The target is a PemK/MazF family toxin from a type II toxin-antitoxin system in the Terrabacteria group of bacteria. The sequence used may cover only one domain.

Target sequence: MSQLLRGRIYRALPAGFDVDHYFVVVSNNARNRALPSVLAVRLTTRPKPVLSSIVEIPPDEVLSGRAVCDDVYELWDDEVRQDVGALSPATIRAIGEGLQAALGL

The binder is a nanobody (VHH), starting from this sequence: EVQLVESGGGQVETGGSLRLSCQASGSTSSIETSAWFRQRPGKEREFVATIIIKDGSATYGSSVKGRFTISRDNAKSTVYLQMNSLKPEDTAVYYCYARYGRDHSWGQGTQVTVSS

Modelled complex:
């Protein structure tokens, strides 16, 4: 069972990456407790086009920038280097809406 | 399936050393990566060290690099954490972790207490 939780930001080095990146876990916690990995969205501070799938993270959050809901990754506990902290419920909800837009749901 | 059992925890003074062991049983030949995590009082579980079983290459958390060494003995299906120059902030429950195929296992944890 994964120890990683929905709505939390982790600094991690998943397979295929050569430097640490930041990810927010978006998969639900019942699924996270039942399966060995979680699903996460990559965070960036780089400029991005205005799309409903690219969600601005307000500067008063534990980490600000953009959640690129088009960039969904599998994340394993052994790839995580730091637990950065939780996003607010409002920001988690906005990211959920960004995922719906990215996935056409 | 893989079961993990940690041992070697206990109480030690600041500056001391301790060696943790993680014995794996079950489908142990399938283990690809092993790791140690710890949970300090009032904190979330945090990364300590990983080792790739096949080649022995290791990665460490910044707070333990240079002081802790992860190693393995594949013949015994055992992973170790050598902890040197221990500090009070190393006081935690230490958990062994193994990744194998599309699955993982956690140990139940072993307490390490570093007194000043």
């Amino acid at each position: 069972m994964s120890q990683l939780l929905r709505g939390r930001i982790y600094r991690a080095l998943p397979a295929g990456f050569d430097v640490d990146h930041y990810f927010v876990v978006v998969s639900n916690n019942a699924r996270n407790r039942a399966l060995p990995s979680v699903l996460a969205v990559r965070l960036t501070t780089r400029p991005k086009p205005v799309l409903s799938s690219i969600v601005e993270i307000p500067p008063d959050e534990v980490l600000s920038g953009r959640a690129v809901c088009d960039d969904v990754y599998e994340l394993w506990d052994d790839e995580v280097r730091q637990d950065v902290g939780a996003l607010s419920p409002a920001t988690i909800r906005a990211i959920g809406e960004g995922l719906q837009a990215a996935l056409g749901l | 399936e893989v079961q993990l059992v940690e041992s070697g925890g206990g109480q030690v003074e600041t500056g001391g050393s301790l060696r943790l062991s993680c014995q794996a049983s079950g489908s142990t030949s399938s283990i690809e990566t092993s790791a140690w995590f710890r949970q300090r009082p009032g904190k979330e579980r945090e990364f300590v060290a990983t080792i790739i079983i096949k080649d022995g290459s290791a990665t460490y958390g910044s707070s333990v690099k240079g002081r802790f060494t992860i190693s393995r003995d594949n013949a015994k299906s055992t992973v170790y954490l050598q902890m040197n120059s221990l500090k009070p902030e190393d006081t935690a429950v230490y958990y062994c972790y193994a990744r194998y195929g599309r699955d993982h296992s956690w140990g139940q944890g072993t307490q390490v207490t570093v007194s000043s």

The site on the target includes an acidic helical stretch of Asp77, Asp78 and Glu79, with Glu74, Arg81 and Asp83 on nearby strands. Loops contribute Pro36, Trp76 and the N-terminal residues Met1 to Gln3. Both chains are numbered sequentially, without an antibody numbering scheme.

Nothing here is measured in the lab: all structures are predicted, and each outcome is judged from the computed interface. Every mutant is made from the reference, meaning the best design so far, and compared with it. Mutated positions always belong to the nanobody, and those from 97 to 104 lie in CDR3.

The first mutant changes Arg99 to Asn. The arginine rests against the target's Trp76 and forms salt bridges with its Asp78 and Glu79. The mutant is predicted to bind far worse, and no reliable complex emerges. Asparagine is short and neutral, so it probably can neither reach the acidic pair nor offset its charge.

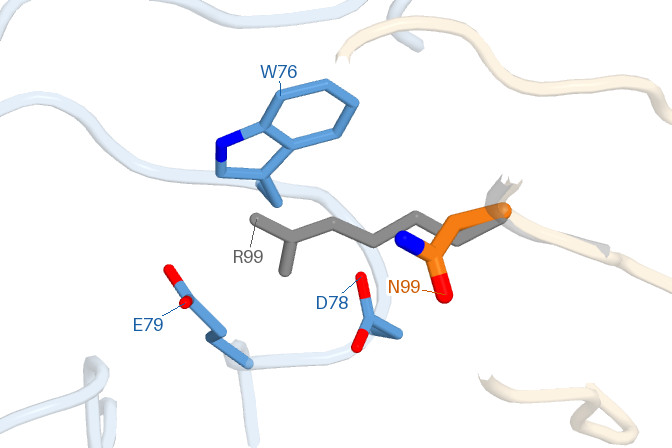
Arg99 to Asn, laid onto the reference pose near Trp76, Asp78 and Glu79, with the old side chain gray, the new one orange and target residues blue. Dashes in these pictures mark polar contacts in a single prediction; the text counts only contacts that most of the models share.

Arg102 to His alters the residue that forms a salt bridge with the target's Glu74. The result is a predicted loss. Histidine only grazes the target's Pro36 and Trp76, and the salt bridge is gone. Being shorter and mostly uncharged, it is likely a poor partner for the glutamate.

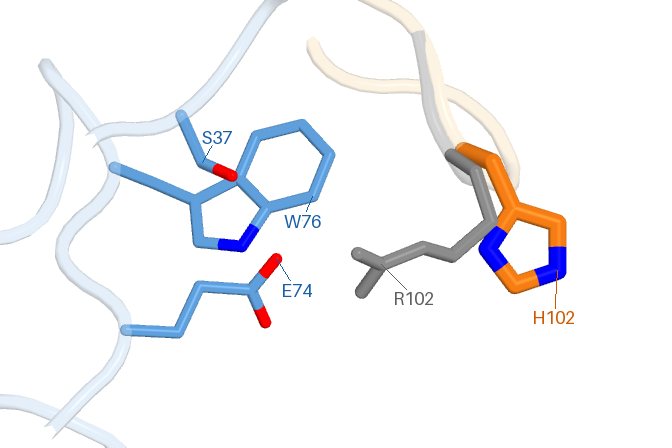
Arg102 to His, shown with the target's Ser37, Glu74 and Trp76.

Asp103 to Glu lengthens a side chain that has only slight contact with the target's Pro36 and Trp76. The mutation is predicted to be tolerated, with no real gain or loss, and the reference stays. Glutamate keeps the same charge and the same faint contacts, so the target presumably sees little difference.

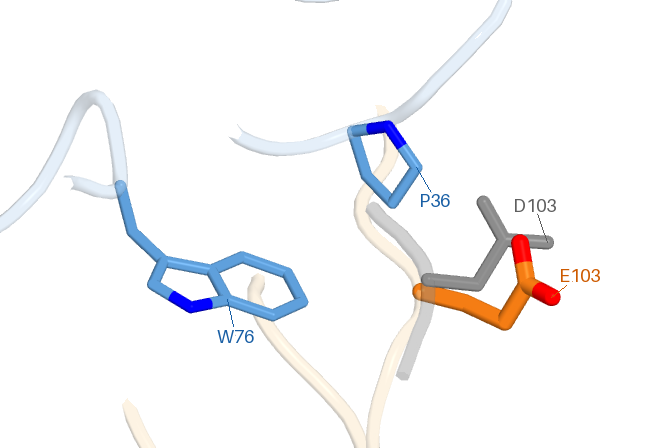
Asp103 to Glu, beside the target's Pro36 and Trp76.

Arg99 to Tyr puts an aromatic ring in place of the arginine that meets the target's Trp76, Asp78 and Glu79. The modelled interface deteriorates sharply, leaving the nanobody's placement uncertain. A ring could in principle lie against tryptophan, but that apparently does not make up for the missing salt bridges.

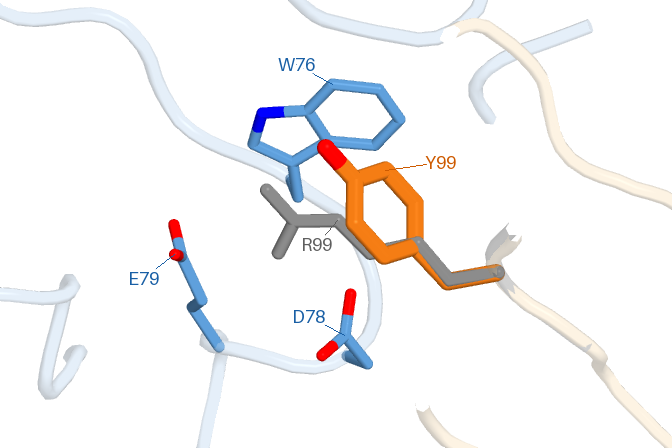
Arg99 to Tyr, overlaid on the reference pose with the target's Trp76, Asp78 and Glu79.

The next mutant combines Arg99 to Met with Asp103 to Ser. Arg99 pairs with the target's Asp78 and Glu79, while Asp103 skims its Pro36 and Trp76. Together they give a large predicted loss and no dependable binding geometry. Methionine has much of arginine's length without the charge, which fits the earlier results at 99, although the two mutations cannot be separated here.

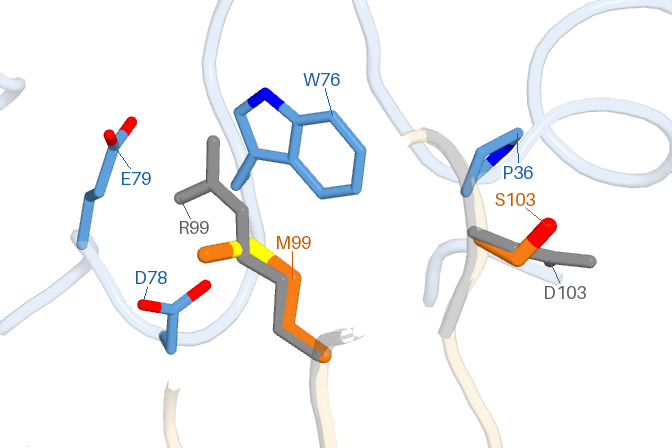
Arg99 to Met and Asp103 to Ser, laid onto the reference pose near the target's Pro36, Trp76, Asp78 and Glu79.

Thr33 to Ile, in CDR1, is paired with Asp103 to Ser. The threonine lies against the target's Asp78, and the aspartate sits at the edge of its Pro36 and Trp76. This mutant is predicted to bind far better and becomes the reference, so both mutations carry forward. The new residues touch the same partners as the old, so the contacts do not explain the gain. Isoleucine may fill the space beside Asp78 better, and serine removes a negative charge near an acidic surface, but neither is tested alone.

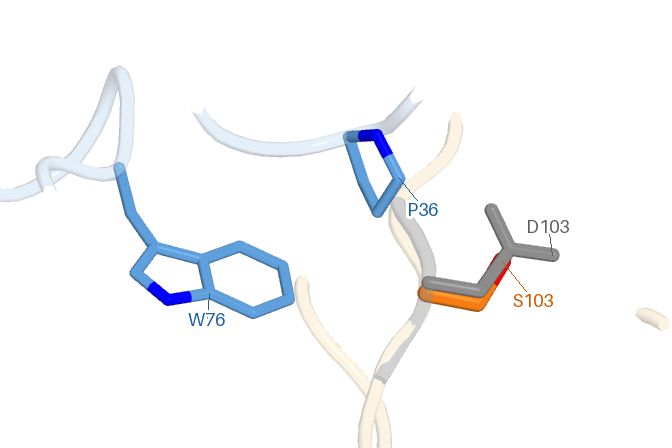
Asp103 to Ser, shown with the target's Pro36 and Trp76.

Ile33 to Phe comes with Tyr97 to Phe. Ile33 contacts the target's Asp78, while Tyr97 leans on its Asp77 and Asp78 and hydrogen-bonds to the latter. The pair is predicted to be severely damaging, and the model cannot settle on a complex. Losing the tyrosine hydroxyl removes a hydrogen-bond donor, and a ring at 33 may crowd the same aspartate. Either could be responsible.

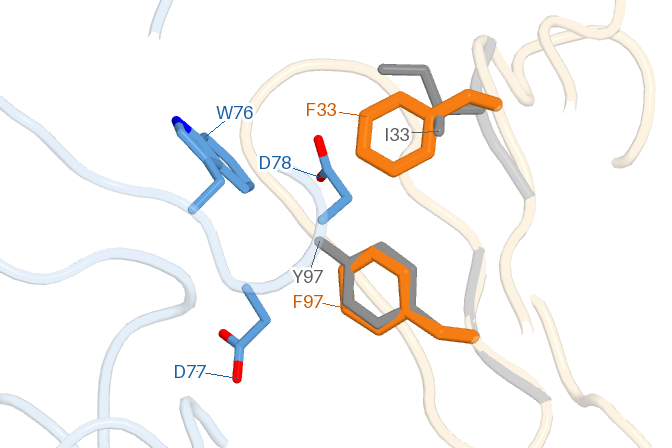
Tyr97 to Phe and Ile33 to Phe, superimposed on the reference pose by the target's Trp76, Asp77 and Asp78.

Tyr97 to Leu and Arg102 to Tyr replace the hydrogen-bond partner of the target's Asp78 and the salt-bridge partner of its Glu74. Binding is predicted to be much weaker, with no trustworthy arrangement of the two chains. Neither new side chain can make the interaction its predecessor had in the same way, and the loss may come from one or both.

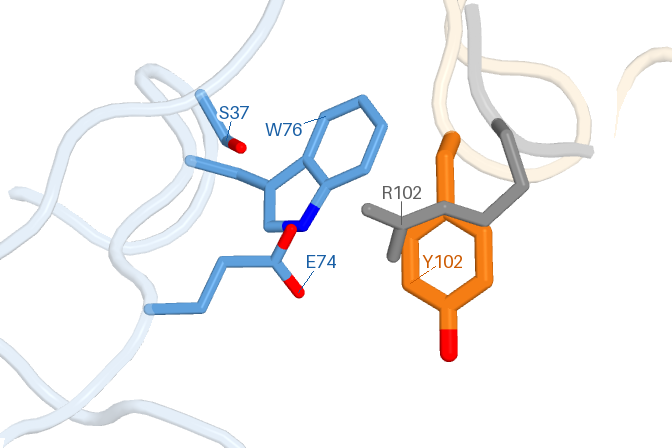
Arg102 to Tyr, laid onto the reference pose with the target's Ser37, Glu74 and Trp76.

Arg102 to Ser, on its own, trims the residue that reaches the target's Glu74. A large predicted loss follows, and the docking becomes unreliable. Serine is polar but small and neutral, which suggests that polarity alone is not enough here.

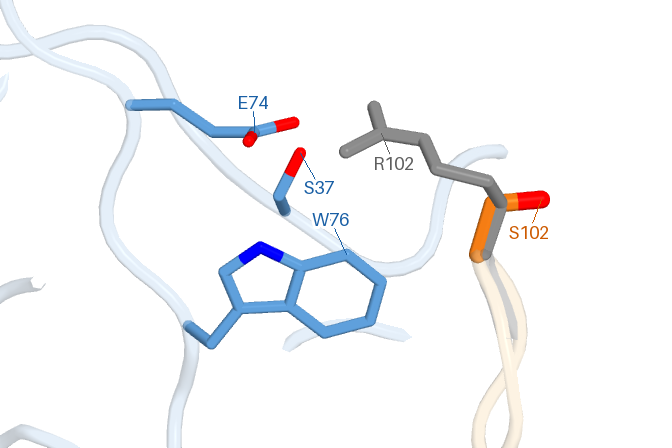
Arg102 to Ser, overlaid on the reference pose near the target's Ser37, Glu74 and Trp76.

Ser103 to Ile changes a residue that only brushes the target's Pro36 and Trp76. The mutant is predicted to bind far worse, without a well-defined complex. Such light contacts do not account for the drop. Since aspartate, glutamate and serine are all accommodated, a branched hydrophobic side chain may disturb the shape of CDR3.

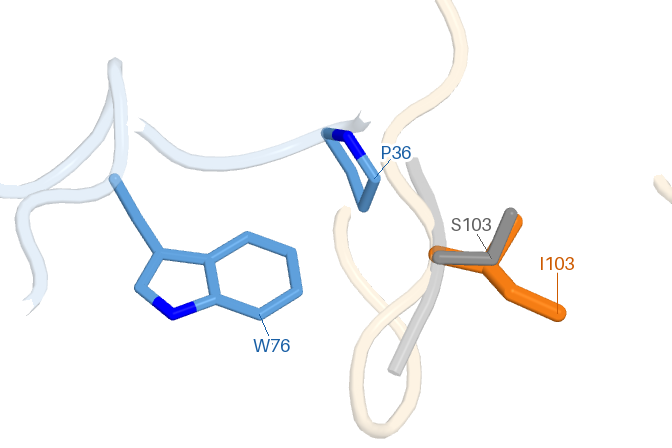
Ser103 to Ile, placed on the reference pose beside the target's Pro36 and Trp76.

Arg99 to Trp is made together with Gly101 to Ile. The arginine bridges to the target's Asp78 and Glu79, and the glycine has marginal contact with its Trp76. The modelled interface deteriorates greatly, and no convincing placement is found. The lost charge at 99 could be sufficient, so this says little about position 101.

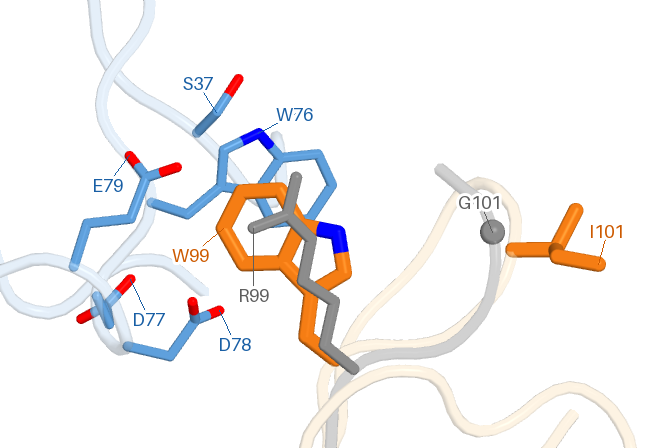
Arg99 to Trp and Gly101 to Ile, laid onto the reference pose near the target's Ser37 and Trp76 to Glu79.

Gly101 to Ala adds just a methyl group where the loop passes the target's Trp76. The mutant is predicted to bind more weakly. Alanine keeps the same slight contact, so the cause may lie within the nanobody: glycine allows backbone angles that other residues disfavor, and this CDR3 turn may use them.

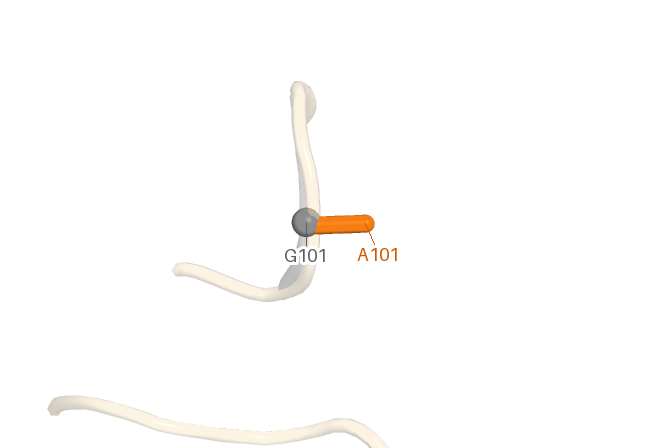
Gly101 to Ala, with no target residue close enough to be drawn.

Arg102 to Val swaps the partner of the target's Glu74 for a short hydrophobic residue. It is predicted to be highly damaging, and the binding mode is left unresolved. As with histidine and serine, the simplest reading is that this position needs a long, positively charged side chain.

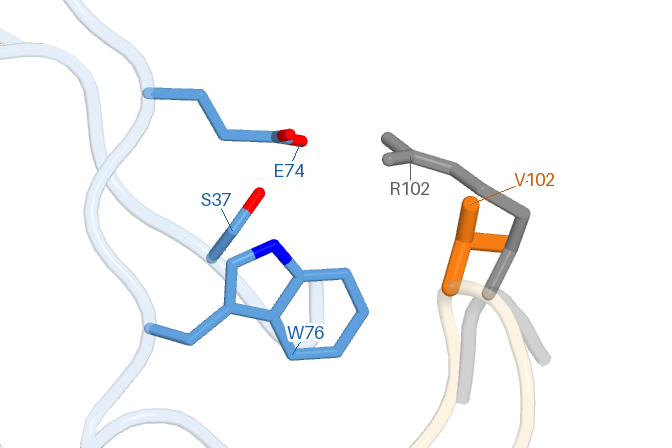
Arg102 to Val, superimposed on the reference pose with the target's Ser37, Glu74 and Trp76.

Arg99 to Ile is combined with His104 to Val. Arg99 engages the target's Trp76, Asp78 and Glu79, while His104 touches its Met1 and Pro36 and hydrogen-bonds to their backbone. The outcome is a large predicted loss, with no credible complex. Removing Arg99 is already costly by itself, so valine at 104 cannot be judged from this mutant.

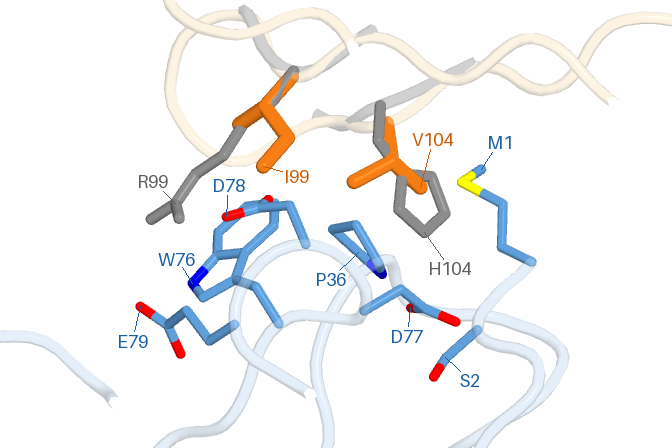
His104 to Val and Arg99 to Ile, laid onto the reference pose among target residues including Met1, Pro36, Trp76, Asp78 and Glu79.

Ile33 to Asn and Gly101 to Tyr change the residues next to the target's Asp78 and Trp76, respectively. This mutant is predicted to bind much more weakly. Asn33 gains a hydrogen bond to Asp78, while Tyr101 makes no consistent contact with the target. The loss of glycine is a plausible cause given the alanine result, though losing isoleucine may matter too. A new hydrogen bond does not guarantee a better design.

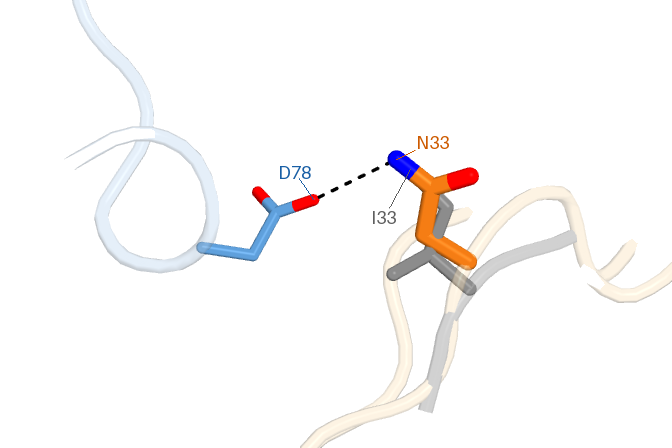
Ile33 to Asn, beside the target's Asp78.

His104 to Ile replaces the ring that contacts the target's Met1 and Pro36 and hydrogen-bonds to their backbone. The modelled interface improves, and this mutant becomes the reference. Isoleucine gives up the hydrogen bonds but nestles against Met1, Pro36 and now Trp76. The nanobody's Arg102 also gains contact with that tryptophan, and its framework Phe37 with the target's Asp77. Methionine, proline and tryptophan form a largely nonpolar patch, which probably suits an aliphatic side chain better than histidine.

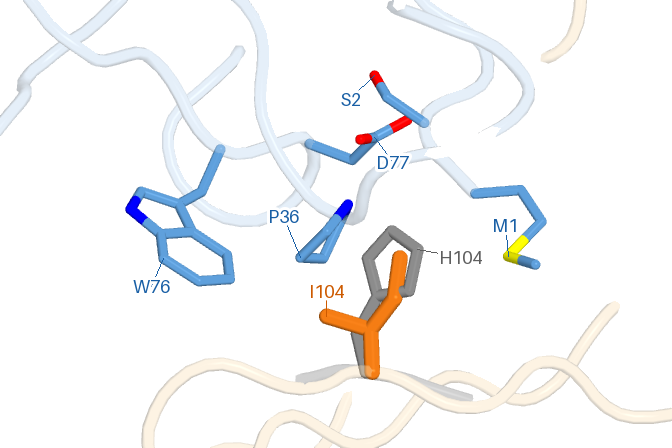
His104 to Ile, shown with the target's Met1, Ser2, Pro36, Trp76 and Asp77.

Arg99 to Gln puts a fairly long, neutral polar residue at the position facing the target's Trp76, Asp78 and Glu79. The predicted loss is large, and the model offers no firm placement. Glutamine can donate hydrogen bonds but cannot form salt bridges, which again points to charge as the requirement.

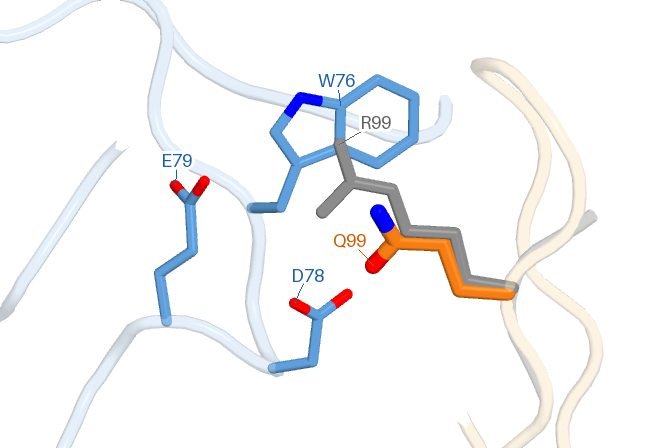
Arg99 to Gln, overlaid on the reference pose with the target's Trp76, Asp78 and Glu79.

Ile104 to Trp enlarges the side chain lying among the target's Met1, Pro36 and Trp76. The mutant is predicted to bind far worse, with no reliable docking. The space accepts histidine and isoleucine, so the double ring is probably too bulky despite being hydrophobic.

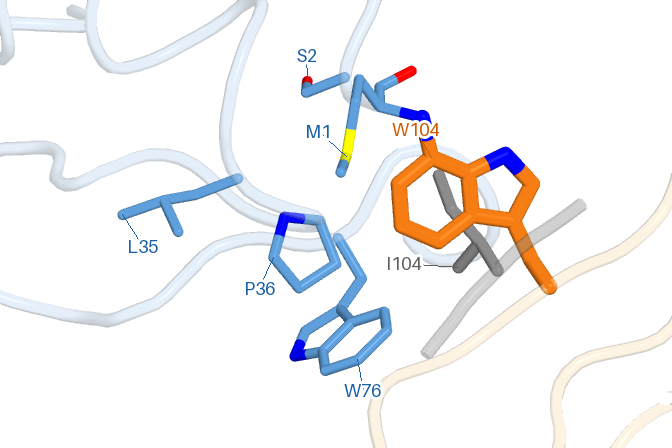
Ile104 to Trp, laid onto the reference pose near the target's Met1, Ser2, Leu35, Pro36 and Trp76.

The best design overall carries Thr33 to Ile, Asp103 to Ser and His104 to Ile. It is predicted to bind far better than the starting nanobody, and its interface is modelled with confidence.

Final sequence: EVQLVESGGGQVETGGSLRLSCQASGSTSSIEISAWFRQRPGKEREFVATIIIKDGSATYGSSVKGRFTISRDNAKSTVYLQMNSLKPEDTAVYYCYARYGRSISWGQGTQVTVSS

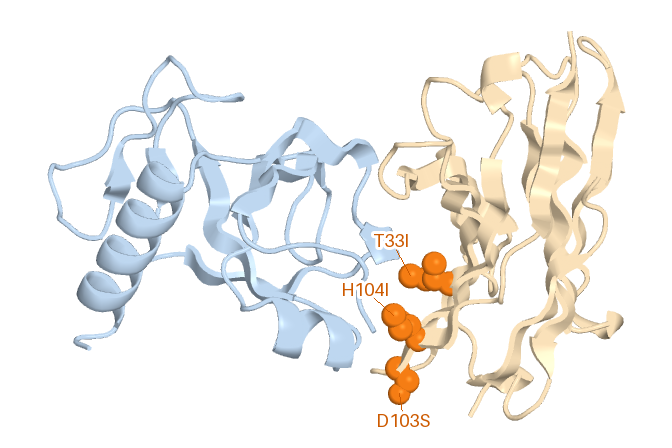
The whole final complex, with the target pale blue, the nanobody pale orange and the side chains that differ from the start as orange spheres.

For this target, the predictions favor a binder that meets the acidic residues with long, positive side chains: Arg99 for the target's Asp78 and Glu79, and Arg102 for its Glu74. Every design lacking either arginine is predicted to bind worse. They also favor a medium-sized hydrophobic residue, Ile104, against the target's Met1, Pro36 and Trp76.

Around the target's Asp78, the favored design has the hydrogen-bonding Tyr97 and the compact Ile33, though both positions are tested only in double mutants. Within CDR3, the predictions support glycine at 101 and a polar residue such as serine at 103. The framework supplies further contacts that no mutant probes: Phe37 with the target's Asp77, Arg45 with Gln3, Phe47 with Arg81, and Trp106 with Met1, Gln3 and Asp77. The changes to avoid, according to the models, are neutral residues at 99 or 102, added bulk at 101, a branched hydrophobic residue at 103 and an oversized ring at 104.